# Editing a nanobody against a Bacteroidota cyclic nucleotide-binding domain-containing protein

Target sequence: MKRVLFFLGQLNDRDVEWMIHNGNKLELPAGYTLINKGECIDSLFIVLSGQLSVFSDSNNRDAIAKLEAGEIVGEMSFLESRPPSVSVVVTLPSVVYQISRDTISARMAENPEFRSNFYYALALFLSNRLRKTTDQLGYGNPEEEDLIDTNILDGVAQAGSRFGQILHRFSEV

Starting nanobody, numbered sequentially along the chain: EVQLVESGGGLVQTGDSLRLSCAASGSDLSKYPMAWFRQAPGKQRELVARVGLGNLTGYADFAKVRFTISRDTAKQTVYLQMSSLRPEDTAVYYCAVEYAPEWYWGQGTQVTVSS

Computed backbone of the complex, before any changes:
């Protein structure tokens, strides 16, 4: 049984409401390339429904990860200035929510609480992604991983329940 | 059939600006990603810039500061605005549309940047 950390569930309701009013919903067909390897894109994407796949090779031969509802794409542009080392391709018809990097950066500059919450949510999201990658390399078994931090466990359970409500809100836009 | 016709290439000096145009016919190009690629002599064709669904843009690292891709869906035209041109930008520039998994290519337009 896999644990899932949802980026949106780590943001408070005010931050989510801001994001709902400052982005766009995009419908993407299967086969659409959202991010090409080496392509600098200045947007954050949140998967609302469907499935995308991550490829390390520009030939898109073997997916190294799958992204489903609640996953985010483009988050590294807030932490690093390097182009992506992977491609992200829509594998099932998907709906994503797009917010430009400039729009988010402007909000972070004017609202330190949002900035703190946003980076904390990224840190938790990336921590979960690192744990999944470590497990894929054989360092551990996801089913045997011990969730010792009750605050993180509480956040995941609450995020899961709240996640469905948030996705419904984004679907109404 | 999709047809792509590039224009706006030519000989320019280092530091100049140039705008390439790609007129498209035969399809509703608002539904498909469009891109500019370039190919210098003896090199592989490489992405310069891409405009996708929702007018989302992506750029190769060398292009992200100096080049701007845009699309006018009413005119079925894609543009590449190139600024601060360098001799290294000398190449044939191709317009392309992505009908996954295939790409349709234009004939290309030559850009030559002299020292």
């Amino acid at each position: 049984m896999k644990r899932v950390l949802f980026f949106l569930g780590q943001l408070n309701d005010r931050d989510v409401e801001w994001m709902i009013h400052n982005g766009n919903k995009l419908e993407l067909p299967a086969g659409y390339t959202l991010i090409n390897k080496g392509e600098c894109i200045d947007s954050l994407f949140i998967v609302l429904s469907g499935q995308l796949s991550v490829f390390s090779d520009s030939n898109n031969r073997d997916a190294i990860a799958k992204l489903e509802a609640g996953e985010i794409v483009g988050e590294m542009s807030f932490l690093e200035s390097r182009p992506p080392s992977v491609s992200v391709v829509v594998t099932l018809p998907s709906v994503v929510y797009q917010i430009s990097r400039d729009t988010i950066s402007a909000r972070m500059a004017e609202n330190p609480e949002f900035r703190s919450n946003f980076y904390y949510a990224l840190a938790l999201f990336l921590s979960n992604r690192l744990r999944k990658t470590t497990d894929q390399l054989g360092y551990g078994n996801p089913e045997e991983e011990d969730l010792i931090d009750t605050n993180i466990l509480d956040g995941v359970a609450q995020a899961g329940s709240r996640f469905g409500q948030i996705l419904h809100r984004f679907s109404e836009v | 059939e999709v047809q792509l016709v590039e224009s706006g290439g030519g000989l320019v000096q280092t530091g100049d600006s140039l705008r390439l145009s790609c007129a498209a016919s035969g399809s509703d190009l608002s539904k498909y990603p469009m891109a500019w690629f370039r190919q210098a002599p003896g090199k592989q064709r490489e992405l310069v810039a891409r405009v996708g669904l929702g007018n989302l843009t992506g750029y190769a690292d060398f292009a992200k500061v100096r080049f701007t891709i845009s699309r006018d869906t009413a005119k079925q035209t894609v543009y590449l605005q190139m600024s601060s041109l360098r001799p290294e930008d000398t190449a044939v520039y191709y317009c392309a549309v992505e009908y996954a998994p295939e790409w349709y290519w234009g004939q290309g337009t030559q850009v030559t940047v002299s020292s």

The structures and binding effects described here may be plausible, but all were computed rather than measured.

## CDR2 and the target's loops

The first mutant carried L53M. In the starting design, which served as the template, binder L53 lay against target L28, P29 and Y32 and made a backbone hydrogen bond to that tyrosine. Predicted binding was weaker. The mutant could not be placed reliably on the target, but flexible methionine may have filled this hydrophobic patch less well than branched leucine.

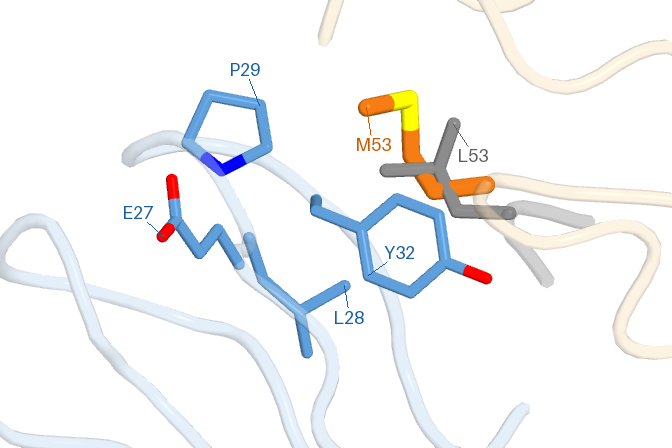
L53M beside target L28, P29 and Y32, with the old side chain gray, the new one orange and target residues blue. Dashes in these pictures mark polar contacts in a single prediction; some don't hold up in repeat predictions, and the text doesn't count them.

G54P and Y59F were tried together. Binder G54 had grazed target L26, and binder Y59 had shared a backbone hydrogen bond with target C40. The pair gave a large predicted loss and no dependable pose. Proline may have distorted CDR2, although its effect could not be separated from removal of the tyrosine hydroxyl.

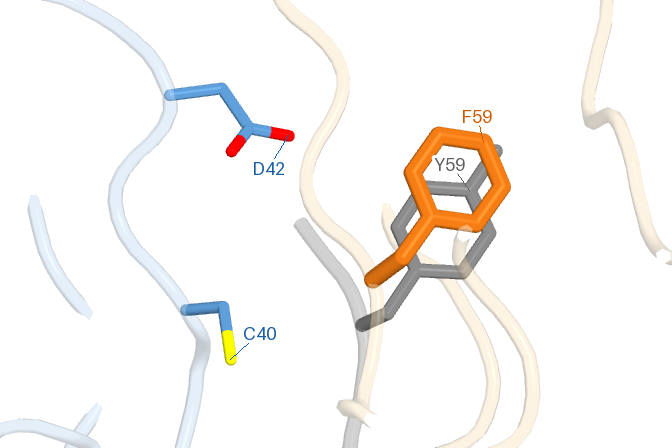
Y59F near target C40 and D42.

Next came R50E with G58L. Binder R50 had hydrogen-bonded to the backbone of target T33 and formed a salt bridge with target E39, while binder G58 had brushed target E39, C40 and I41. This mutant was far inferior by the score. Its placement was uncertain, but glutamate could have repelled E39, and leucine could have crowded the space left by glycine.

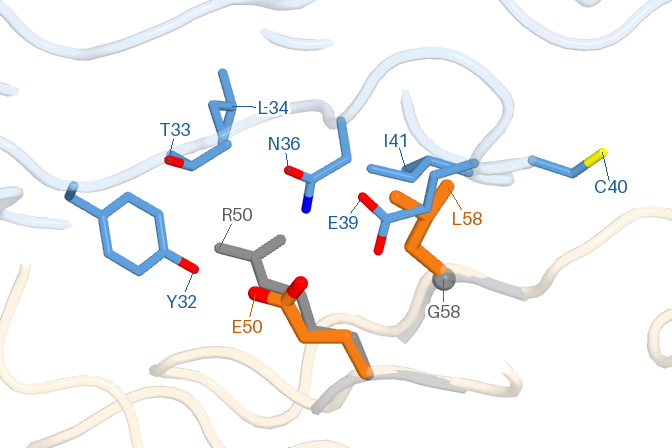
R50E and G58L overlaid on the template's pose, near target T33, E39, C40 and I41.

Y59H changed only the residue whose backbone bonded to target C40. The edit was expected to enhance affinity, and this mutant became the template. Histidine kept the backbone bond and added a hydrogen bond to target D42, while binder K64 lost contact with target C40. The shorter polar ring probably suited the neighbouring carboxylate.

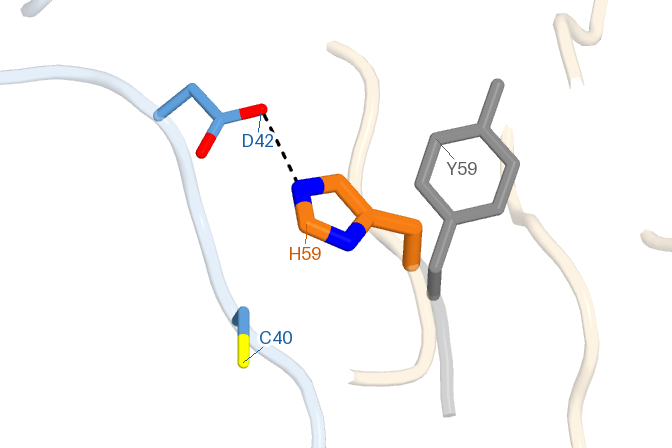
Y59H with target C40 and D42.

## CDR3 and CDR2 around target G31 and T33

The next mutant combined the reversion H59Y with A100W and P101L in CDR3. Binder H59 had bonded to target C40 and D42, A100 had only skimmed target G31 and T33, and P101 had made no lasting contact. The result was a predicted gain, and all three edits were carried forward.

The pose shifted. Binder W100 settled against target A30, G31, V89 and T91 and shared a backbone hydrogen bond with G31. Binder L101 met target F55 and V89, and its backbone bonded to target T33. In CDR1, binder K31 and Y32 reached target P29, and that tyrosine also bonded to the backbone of target A30. Meanwhile, the restored Y59 had no steady partner, binder R50 lost its salt bridge with target E39, and binder L56 left target L26. Covering nonpolar target surface with CDR3 probably outweighed these losses, though no single edit could be credited.

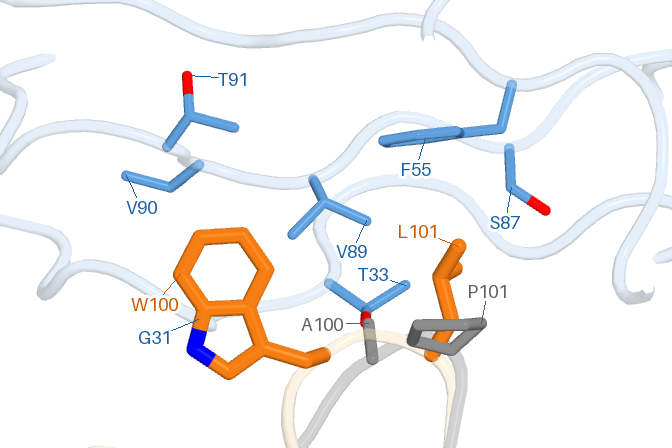
A100W and P101L near target G31, T33, F55, V89 and T91, with the old binder overlaid on the new pose.

R50F replaced an arginine that still bonded to the backbone of target T33. Predicted binding was much weaker, and no reliable pose emerged. Phenylalanine cannot donate a side-chain hydrogen bond, so the result suggested that arginine's polar end mattered even without the salt bridge.

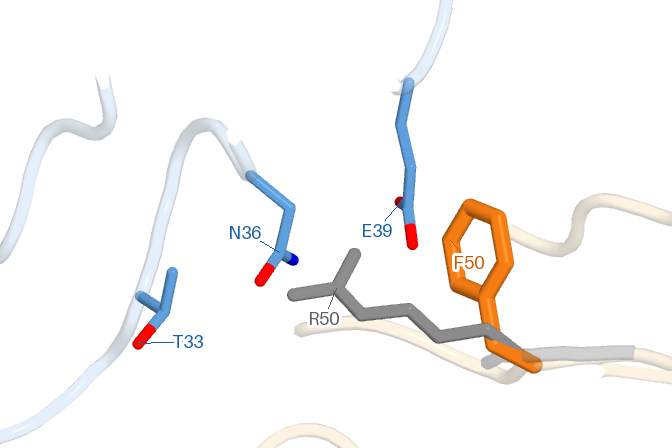
R50F overlaid on the template's pose, beside target T33, N36 and E39.

L53I was paired with W100N. Binder L53 had contacted target L28 and Y32, and W100 had covered target A30, G31, V89 and T91. A large predicted loss followed, with the binding geometry unresolved. Asparagine offered much less nonpolar surface than tryptophan, and isoleucine branched closer to the backbone than leucine, so either might have spoiled the fit.

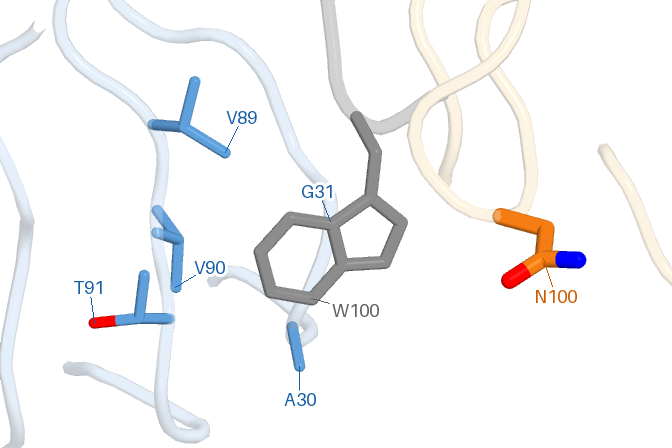
W100N overlaid on the template's pose, among target A30, G31, V89 and T91.

L101V and E102D each shortened a CDR3 side chain. Binder L101 had rested on target F55 and V89, and E102 had formed a salt bridge with target R61. Together they were expected to reduce affinity sharply. There was no trustworthy pose to inspect, but since both edits preserved chemical character, lost reach was a plausible cause.

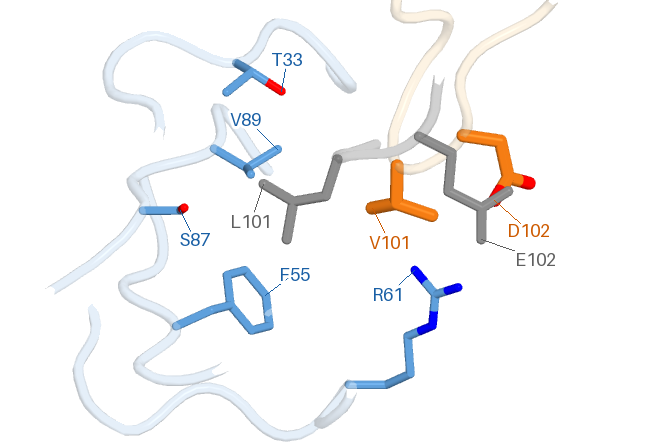
L101V and E102D overlaid on the template's pose, with target F55, R61 and V89.

Another mutant combined L53F, Y99S and W100S. Binder L53 had lain against target L28 and Y32, Y99 against target G31, and W100 across target A30, G31, V89 and T91. By the score it was far inferior, and it could not be positioned with confidence. The serines may have stripped too much aromatic surface from CDR3, or phenylalanine may have been too bulky at position 53.

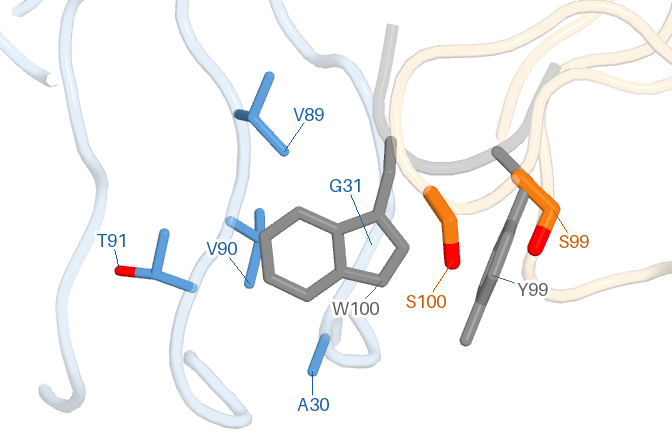
Y99S and W100S overlaid on the template's pose, near target A30, G31, V89 and T91.

R50N, L53V and Y99F altered binder residues that had contacted, respectively, target T33, target L28 and Y32, and target G31. Predicted binding was far weaker, leaving the new contacts unknown. Asparagine and valine might both have fallen short of their partners, and any cost of losing the tyrosine hydroxyl was not isolated.

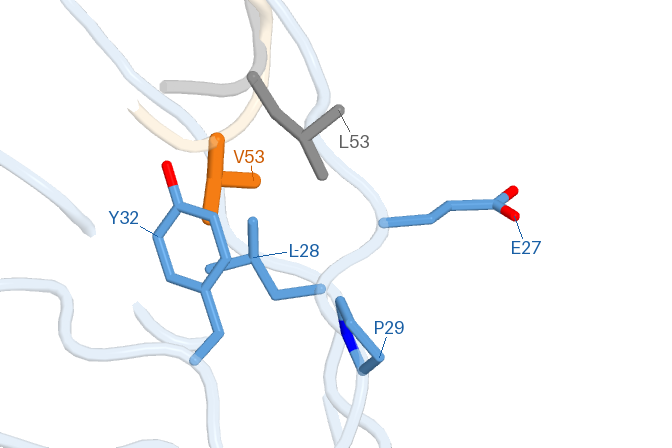
L53V overlaid on the template's pose, facing target L28, P29 and Y32.

L53D alone replaced the leucine beside target L28 and Y32. It produced a large predicted loss and no credible placement. A carboxylate would probably have been costly to bury here. Since nonpolar methionine had also lost ground in the starting design, both shape and hydrophobicity seemed to count.

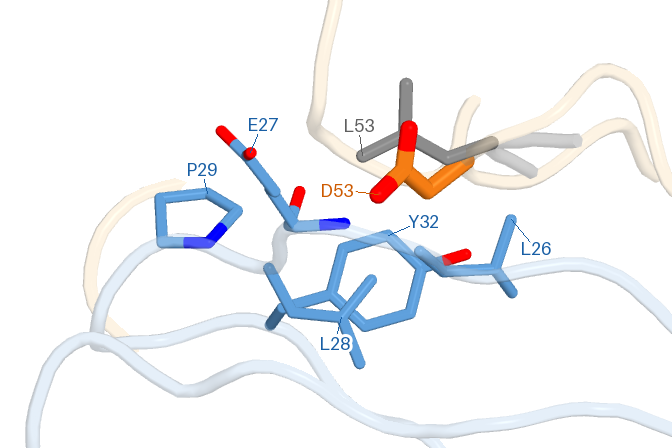
L53D overlaid on the template's pose, next to target L28, P29 and Y32.

## The three CDRs and the surface near target Y32 to F45

L29F in CDR1 was combined with E98Q in CDR3. Binder L29 had made no persistent target contact, while E98 had leaned on target T33 and hydrogen-bonded to target N36. The mutant was superior by the score and became the template.

Binder F29 still had no steady partner, and binder Q98 kept the glutamate's contacts. Elsewhere, binder R50 regained its salt bridge with target E39 and added a bond to the backbone of target L34. Binder E102 lost its close packing with target R61 but kept their salt bridge. The edited residues' own contacts did not explain the gain. Removing a negative charge may have freed R50 to engage E39, or phenylalanine may have steadied CDR1 from within.

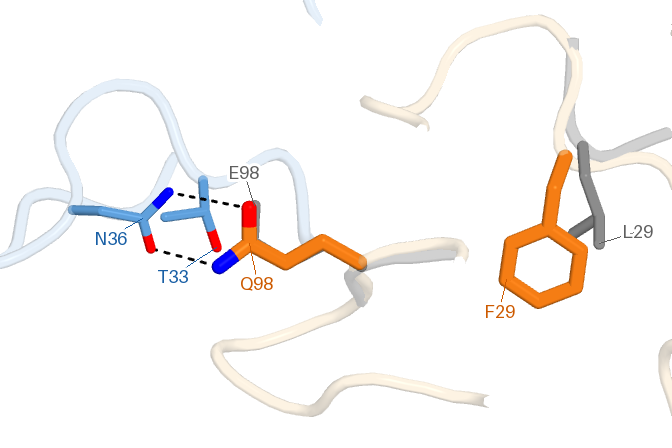
E98Q and L29F, shown with target T33 and N36.

G52E added a charged side chain where binder glycine had lightly touched target Y32. This edit was expected to reduce affinity. Glutamate made similarly marginal contact, while binder R50 lost its bonds to the backbones of target T33 and L34 and its packing against target E39. The new carboxylate may have drawn the arginine out of position.

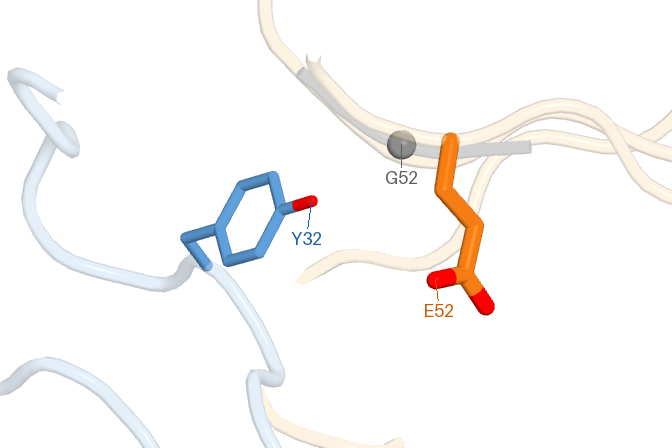
G52E beside target Y32.

R50T and W100T came next. Binder R50 had engaged target T33, L34 and E39, and W100 had spanned target A30, G31, V89 and T91. The predicted loss was large, and the pose was uncertain. Threonine was probably too small to stand in for either residue, though the two effects were not separable.

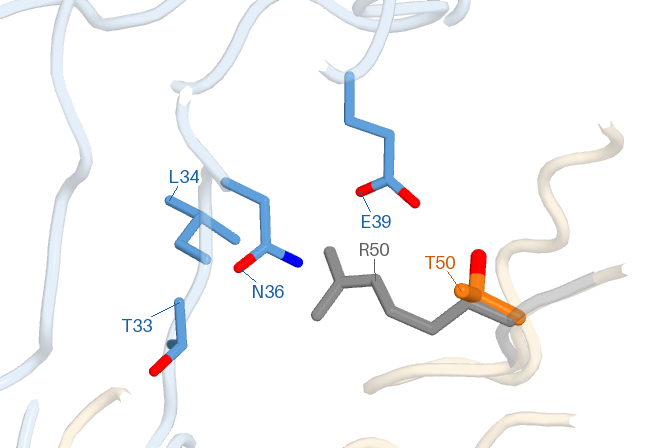
R50T overlaid on the template's pose, near target T33, L34, N36 and E39.

G52E was then combined with Q98L. Binder G52 had grazed target Y32, and binder Q98 had contacted target T33 and bonded to target N36. Predicted binding was much weaker, with no reliable model of the complex. Because G52E alone had cost less, Q98L appeared to add harm, perhaps because leucine could not hydrogen-bond to N36.

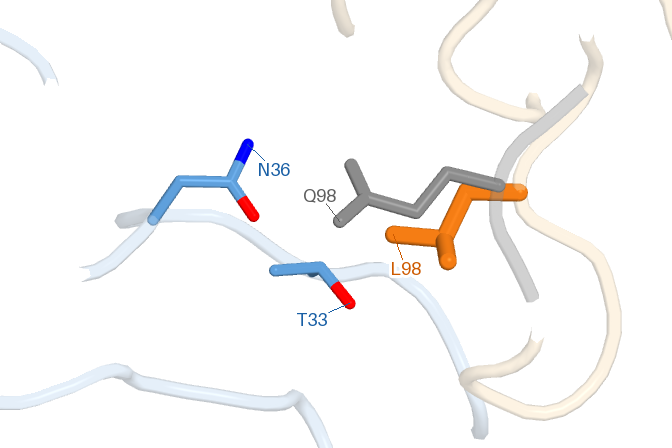
Q98L overlaid on the template's pose, with target T33 and N36.

L56S replaced a binder leucine that had rested against target F45 and the target's own Q98. The mutant was inferior by the score. Serine only brushed target D42 and Q98, and binder R50 lost its bond to target L34. The small polar side chain probably left F45 without a hydrophobic partner.

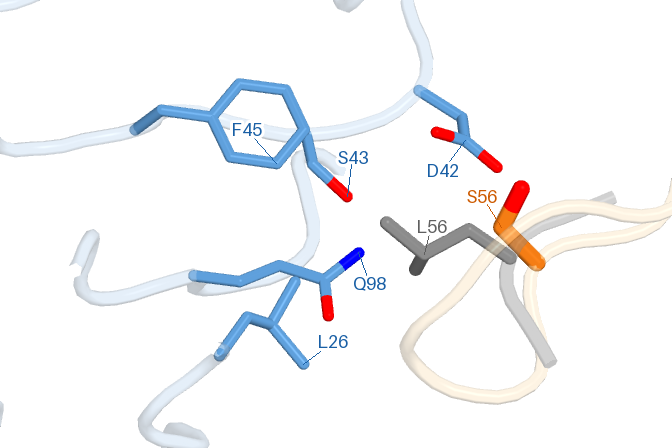
L56S near target D42, F45 and Q98.

## The whole interface

The best design carried L29F, E98Q, A100W and P101L, with position 59 back to tyrosine. Its predicted binding was far stronger than that of the starting nanobody, and its interface was modelled with moderate confidence.

Final sequence: EVQLVESGGGLVQTGDSLRLSCAASGSDFSKYPMAWFRQAPGKQRELVARVGLGNLTGYADFAKVRFTISRDTAKQTVYLQMSSLRPEDTAVYYCAVQYWLEWYWGQGTQVTVSS

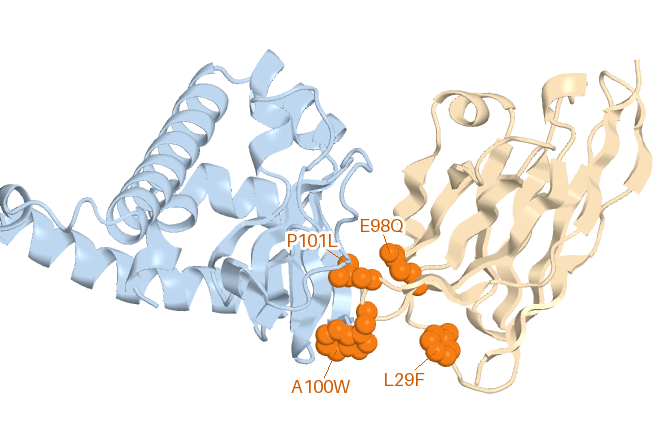
The final complex, with the target pale blue, the binder pale orange and side chains that differ from the start as orange spheres.

The predictions favored a binder that hydrogen-bonded along the target loop from A30 to E39 and covered the nonpolar surface around it. The preferred polar residues were arginine at binder position 50, long enough to reach both the loop backbone and E39, and a hydrogen-bonding residue such as glutamine at 98. Nonpolar cover came from leucines at 53 and 56 and from tryptophan at 100 with leucine at 101, a pair whose separate contributions were not isolated. Binder K31, Y32 and P33 lined the same target loop but were never edited, and binder E102 paired with target R61.

The predictions argued against phenylalanine at binder position 50, an acidic residue at 52 or 53, methionine at 53 and a small polar residue at 56. With the weaker evidence of combined edits, they also disfavored a nonpolar residue at 98 and shorter side chains at 50 or 100 to 102.